# An antibody Fv against a DUF6504 domain

A tryptophan on a strand of the target, met by several light-chain residues, is the landmark of this site. Around it lie small alanines, tyrosines and arginines. The target is a DUF6504 domain-containing protein from Bacillota, possibly a single domain of it, and the binder is an antibody Fv.

Target: MGLVDQPVQAWADAQGRPAAFLWRGVRRRVVEILDEWRELGRWWEGDPPEERYVYRVRTEDGGVYEIEYRRPAGRWFLYKVWD

Starting design: VH: EVKLHQSGAELVNPGASVKISCKAPGYLFLLGSMEWVKQRPGHGLEWIGEINPDSGETNYNEKFKDKATFTADTSSNTAYMQLSSLTSDDSAVYYCAKWDFHYWGQGTTVTVSS VL: DIELTQSPSSMYASLGERVTITCKASQDINGFLNWFQQKPGKSPKTLIYHADVLEDGVPSRFSGSGSGQDYSLIISSLEFEDMGIYYCLQLSDKPLTFGGGTKLELK

All structures and binding effects here come from computation, not measurement. Numbering is sequential along each chain. Binder residues are marked heavy or light, and unmarked residues are the target's. Each trial is compared with the reference, the best design so far.

## Trial 1

Heavy D54->F replaces a CDR-H2 aspartate that lies against R71 and P72 and forms a salt bridge with R71. It would seem that this leaves predicted affinity far lower. No reliable bound structure emerges, so the cause is uncertain, though a phenyl ring cannot replace the charge pairing.

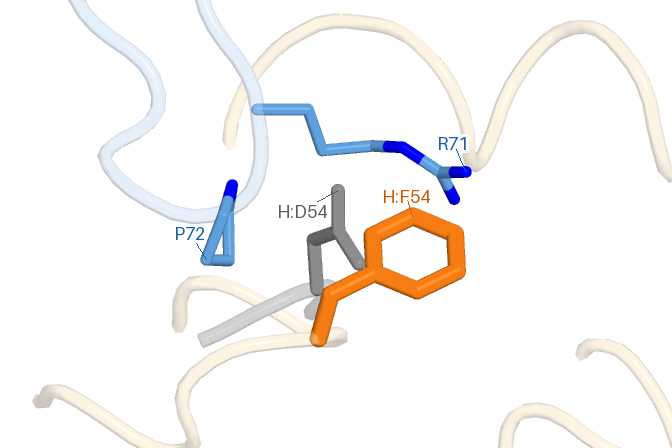
Heavy D54->F beside R71 and P72, with the old side chain gray, the new one orange and target residues blue. Only one of the repeated predictions is pictured each time, with dashes for its possible hydrogen bonds; the text goes by what most predictions agree on, which may be fewer bonds.

## Trial 2

Heavy L30->A shortens a CDR-H1 residue that grazes R71, and heavy S55->I replaces a serine resting on P72. Predicted affinity improves on the reference. Heavy A30 skims Y69 and R71, heavy I55 meets A73, and heavy N52 shifts its hydrogen bonding from the P72 and A73 backbone to that of G74. A better seat on this loop may explain the gain, but neither mutation can be credited alone. Both are carried forward.

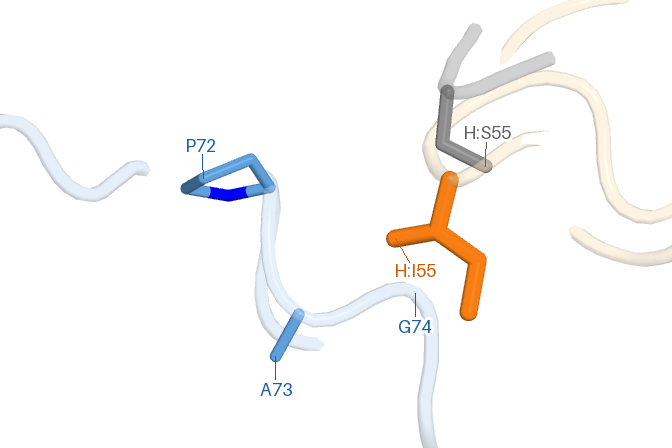
Heavy S55->I with P72, A73 and G74.

## Trial 3

Heavy N52->K alters the asparagine bonded to the G74 backbone, while light N30->S shortens a residue lying against R27. Carrying both, the Fv is predicted to bind more weakly than the reference. Light S30 keeps a backbone hydrogen bond to R27 but loses the packing. Heavy K52 gives up the G74 bond and sits near R75, where like charges may repel.

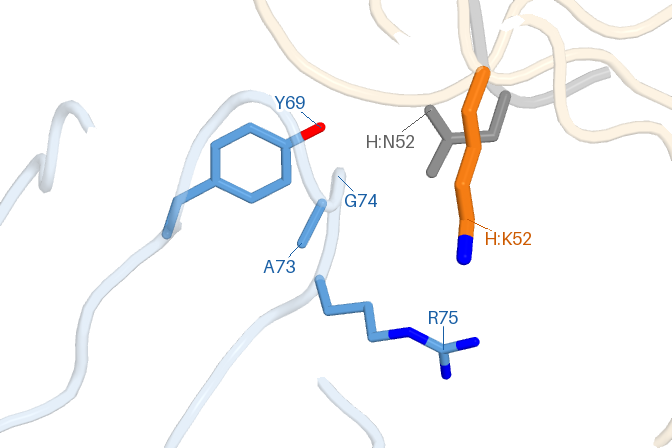
Heavy N52->K among Y69, A73, G74 and R75.

## Trial 4

Heavy A30->V enlarges the alanine skimming Y69 and R71, and heavy N52->S shortens the partner of G74. For this binder, the pair hinders modelled binding. The valine reaches R71, but the serine only brushes A73 and G74. The lost hydrogen bond, shared with trial 3, is a plausible cause.

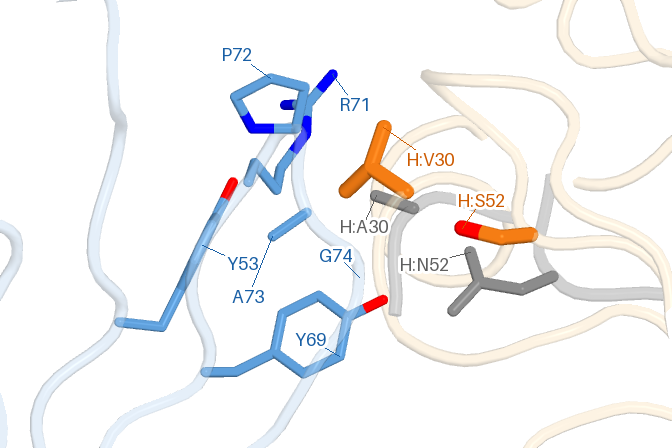
Heavy A30->V and heavy N52->S with Y53, Y69 and the stretch from R71 to G74.

## Trial 5

Heavy D100->Y replaces a CDR-H3 residue that touches W11 and hydrogen-bonds to the A12 backbone. Predicted affinity would seem to stay about where it was. The tyrosine covers A10 through A12 and bonds to W76 and the A10 backbone. However, the A12 bond goes, as does heavy L31's contact with Y69, so gains and losses may cancel. The reference stands.

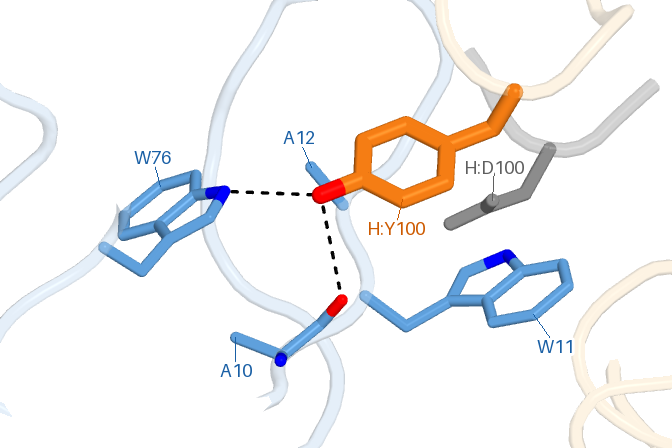
Heavy D100->Y with A10, W11, A12 and W76.

## Trial 6

Light F32->Y adds a hydroxyl to a CDR-L1 ring nestled against W11, A20 and R27. Computed affinity declines steeply from the reference. The model finds no dependable way to dock this variant. Perhaps the niche has neither room nor a partner for a polar tip.

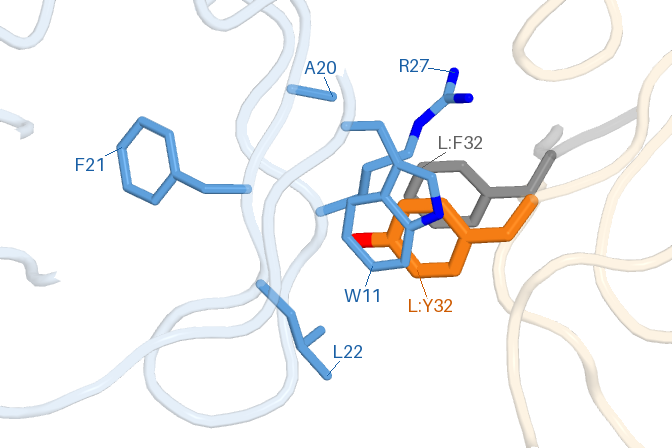
Light F32->Y among W11, A20, F21, L22 and R27.

## Trial 7

Light L91->Y changes a CDR-L3 leucine that rests on W11 and makes a backbone hydrogen bond to it. With this mutation, the Fv is expected to be a weaker binder. The tyrosine still touches W11, but the bond disappears and light F32 leaves A20, suggesting that the extra bulk disturbs the fit.

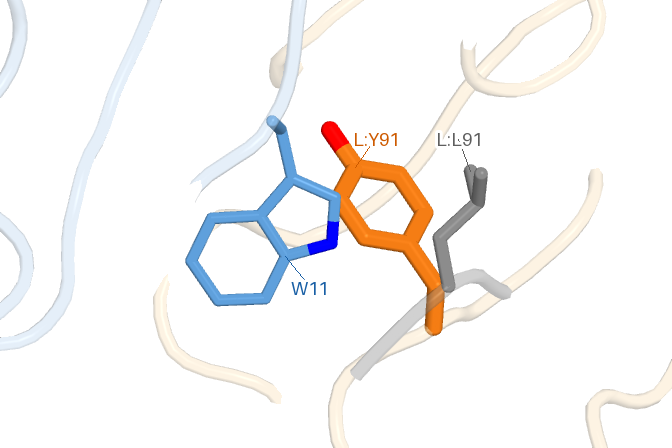
Light L91->Y beside W11.

## Trial 8

Heavy A30->W places a large ring where alanine skims Y69 and R71, and heavy G32->T replaces a glycine with a backbone hydrogen bond to Y69. Together they are roughly neutral for predicted binding. The tryptophan lies against R71 and heavy L31 gains G16 and W76, but the threonine loses the Y69 bond and merely grazes A12. Opposing effects may be at work, and neither mutation is kept.

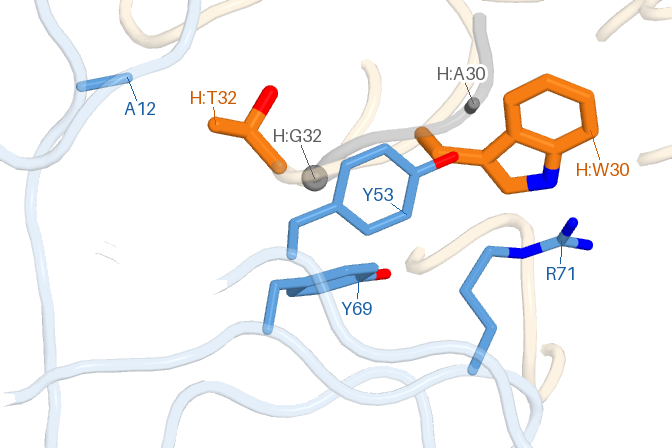
Heavy A30->W and heavy G32->T with A12, Y53, Y69 and R71.

## Trial 9

Heavy I55->T changes the residue against A73, and heavy E57->H removes an acid at the fringe of R75. It would seem that they leave modelled affinity far lower. The threonine only brushes the loop, and the histidine finds no lasting contact. Lost nonpolar packing and lost attraction to R75 could each contribute.

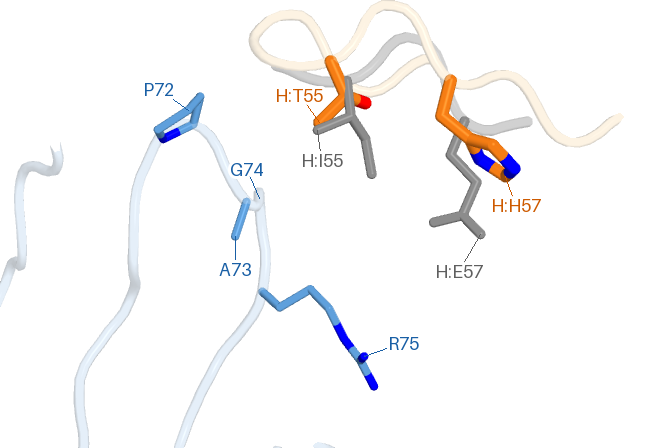
Heavy I55->T and heavy E57->H with P72, A73, G74 and R75.

## Trial 10

Light E55->I replaces a CDR-L2 glutamate in faint contact with A14. Predicted affinity falls below the reference. The isoleucine does not engage the target, and heavy H102 loses its hydrogen bond to the A12 backbone, so the effect may be indirect.

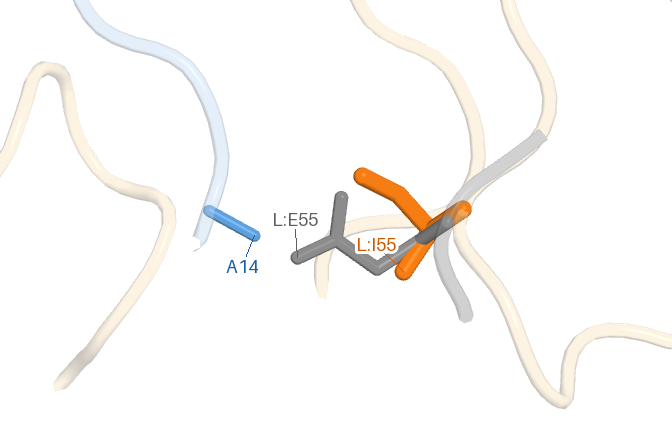
Light E55->I near A14.

## Trial 11

Light E55->R reverses the charge of that glutamate near A14. Carrying it, the Fv is predicted to bind less tightly. The arginine reaches A14 and light Y49 gains D13, which does not explain the decline. Both replacements remove an acid that may support neighbouring binder loops.

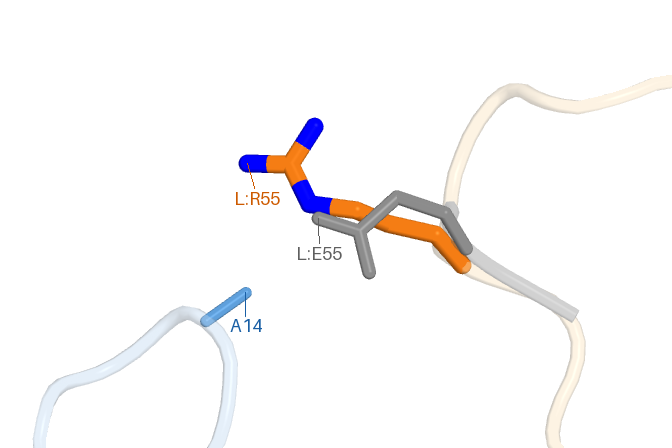
Light E55->R near A14.

## Trial 12

Heavy D54->Q substitutes a neutral amide for the aspartate, which in this reference hydrogen-bonds to Y69 and pairs with R71. For this binder, the mutation hinders computed binding. The glutamine loses both interactions and settles on P72. Polarity without charge appears insufficient.

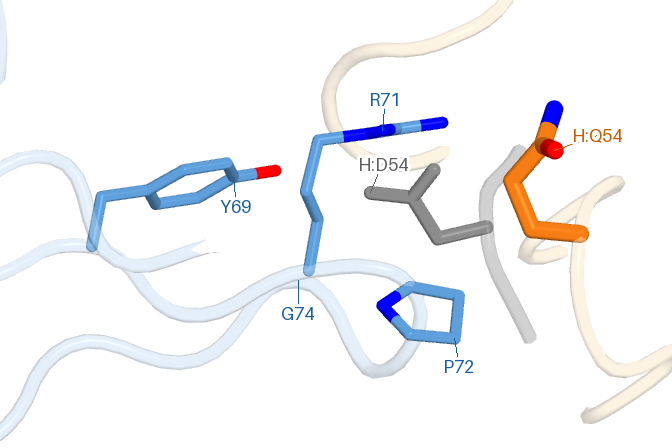
Heavy D54->Q with Y69, R71, P72 and G74.

## Trial 13

Heavy D54->S puts a small hydroxyl in place of the same partner of Y69 and R71. Predicted affinity would seem to end up far lower. The serine likewise keeps neither interaction and touches P72. Aromatic, amide and hydroxyl replacements all fall short, which points to the carboxylate as the useful feature.

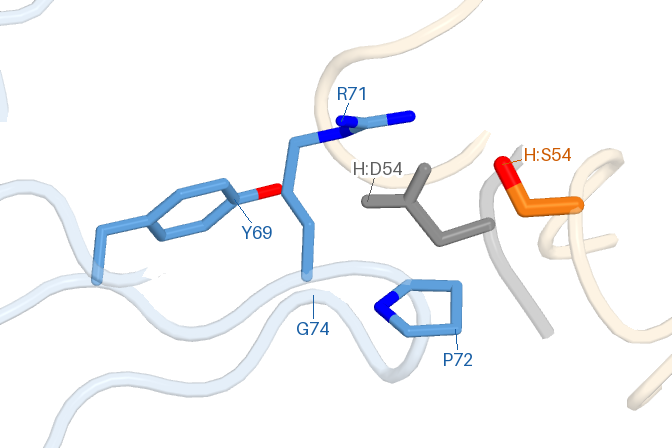
Heavy D54->S with Y69, R71, P72 and G74.

## Trial 14

Light G31->S changes a glycine with a backbone hydrogen bond to R27, and light L91->E makes the leucine on W11 acidic. Modelled affinity drops sharply from the reference. The serine loses the R27 bond, while the glutamate keeps the contacts with W11. Crowding near R27 or a charge pressed against the tryptophan could be responsible.

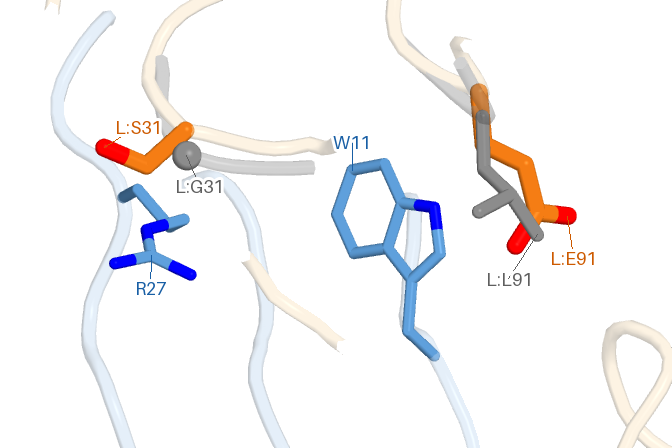
Light L91->E and light G31->S with W11 and R27.

## Trial 15

Light G31->D puts an acid in place of that glycine bonded to R27. Carrying it, the Fv is expected to be a far weaker binder. The aspartate forms salt bridges with R27 and R29, yet the backbone bond is lost, as it is with serine. This position may need glycine's small size or conformational freedom more than a complementary charge.

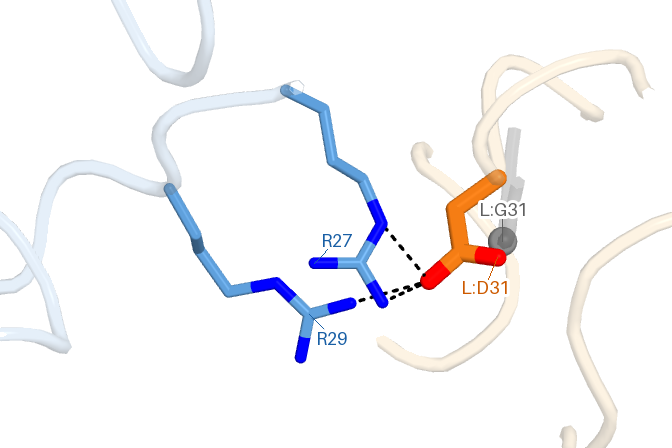
Light G31->D with R27 and R29.

## Trial 16

Heavy A30->W, this time alone, replaces the alanine skimming Y69 and R71. For this binder, it greatly helps predicted binding. The indole spreads across Y53, Y69 and R71, and heavy Y27 gains a hydrogen bond to Y55. A broad, flat ring plausibly suits this patch of tyrosines and arginine. The comparison with trial 8 implies that heavy G32->T cancels the benefit there. Heavy W30 is carried forward.

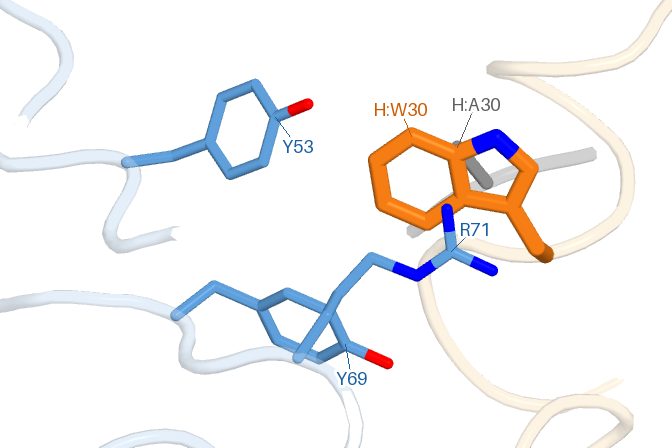
Heavy A30->W with Y53, Y69 and R71.

## Trial 17

Heavy W99->I shrinks a CDR-H3 residue covering A12, A14, Q15 and G16, while light G31->D replaces a glycine that now only grazes R27. It would seem that the pair leaves computed affinity far lower. The aspartate pairs with R27, and the isoleucine makes only glancing contacts. Lost coverage probably matters, but light G31->D is costly by itself in trial 15, so the isoleucine's share is unknown.

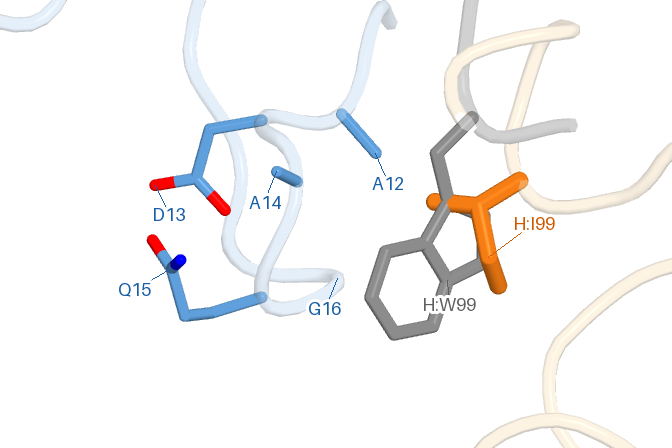
Heavy W99->I with the stretch from A12 to G16.

## Trial 18

Heavy W30->R replaces the indole lying across Y53, Y69 and R71. Predicted affinity declines steeply from the reference. The arginine loses both tyrosines and brings its positive charge close to R71. Reduced packing and repulsion probably act together.

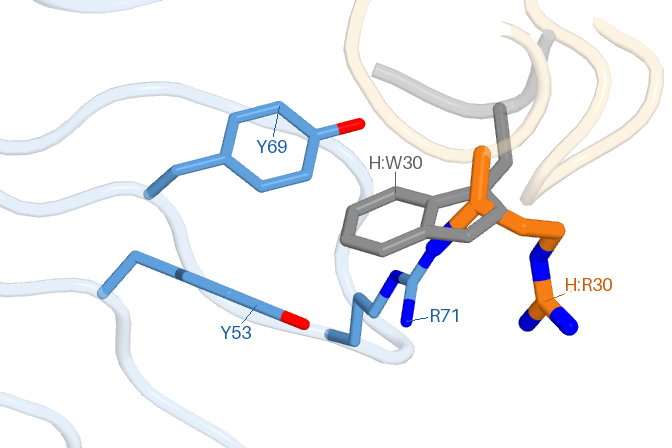
Heavy W30->R with Y53, Y69 and R71.

## What the target asks of a binder

The best design is that of trial 16. It differs from the start by heavy L30->W and heavy S55->I, and is predicted to bind far more strongly.

Final design: VH: EVKLHQSGAELVNPGASVKISCKAPGYLFWLGSMEWVKQRPGHGLEWIGEINPDIGETNYNEKFKDKATFTADTSSNTAYMQLSSLTSDDSAVYYCAKWDFHYWGQGTTVTVSS VL: DIELTQSPSSMYASLGERVTITCKASQDINGFLNWFQQKPGKSPKTLIYHADVLEDGVPSRFSGSGSGQDYSLIISSLEFEDMGIYYCLQLSDKPLTFGGGTKLELK

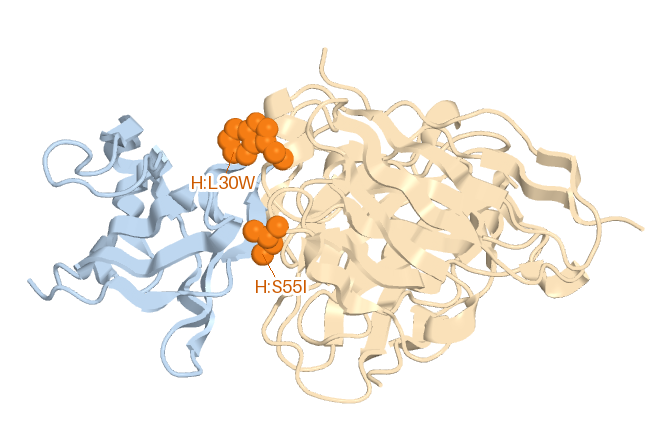
The final complex, with the target pale blue, the binder pale orange and side chains that differ from the start as orange spheres.

On the heavy chain, the predictions favor tryptophan at position 30, across Y53, Y69 and R71, and aspartate at 54, engaging Y69 and R71. They also favor keeping heavy G32. With less certainty, because these are changed only in pairs, they favor heavy N52 for the G74 backbone, heavy E57 near R75 and heavy W99 over the A14 loop. Heavy I55 is retained but makes no firm contact in the final model. Heavy D100, H102 and Y103 bond to the backbone of A12 or A14, and tyrosine is tolerated at heavy 100.

On the light chain, the predictions favor nonpolar F32 and L91 around W11, glycine at 31 beside R27, and glutamate at 55. They argue against tyrosine at light 32 or 91, removal of the acid at heavy 54, and positive charge facing R71 or, less certainly, R75. Nor do they reward every new salt bridge: at light 31, glycine is preferred to an acid that pairs with the target's arginines.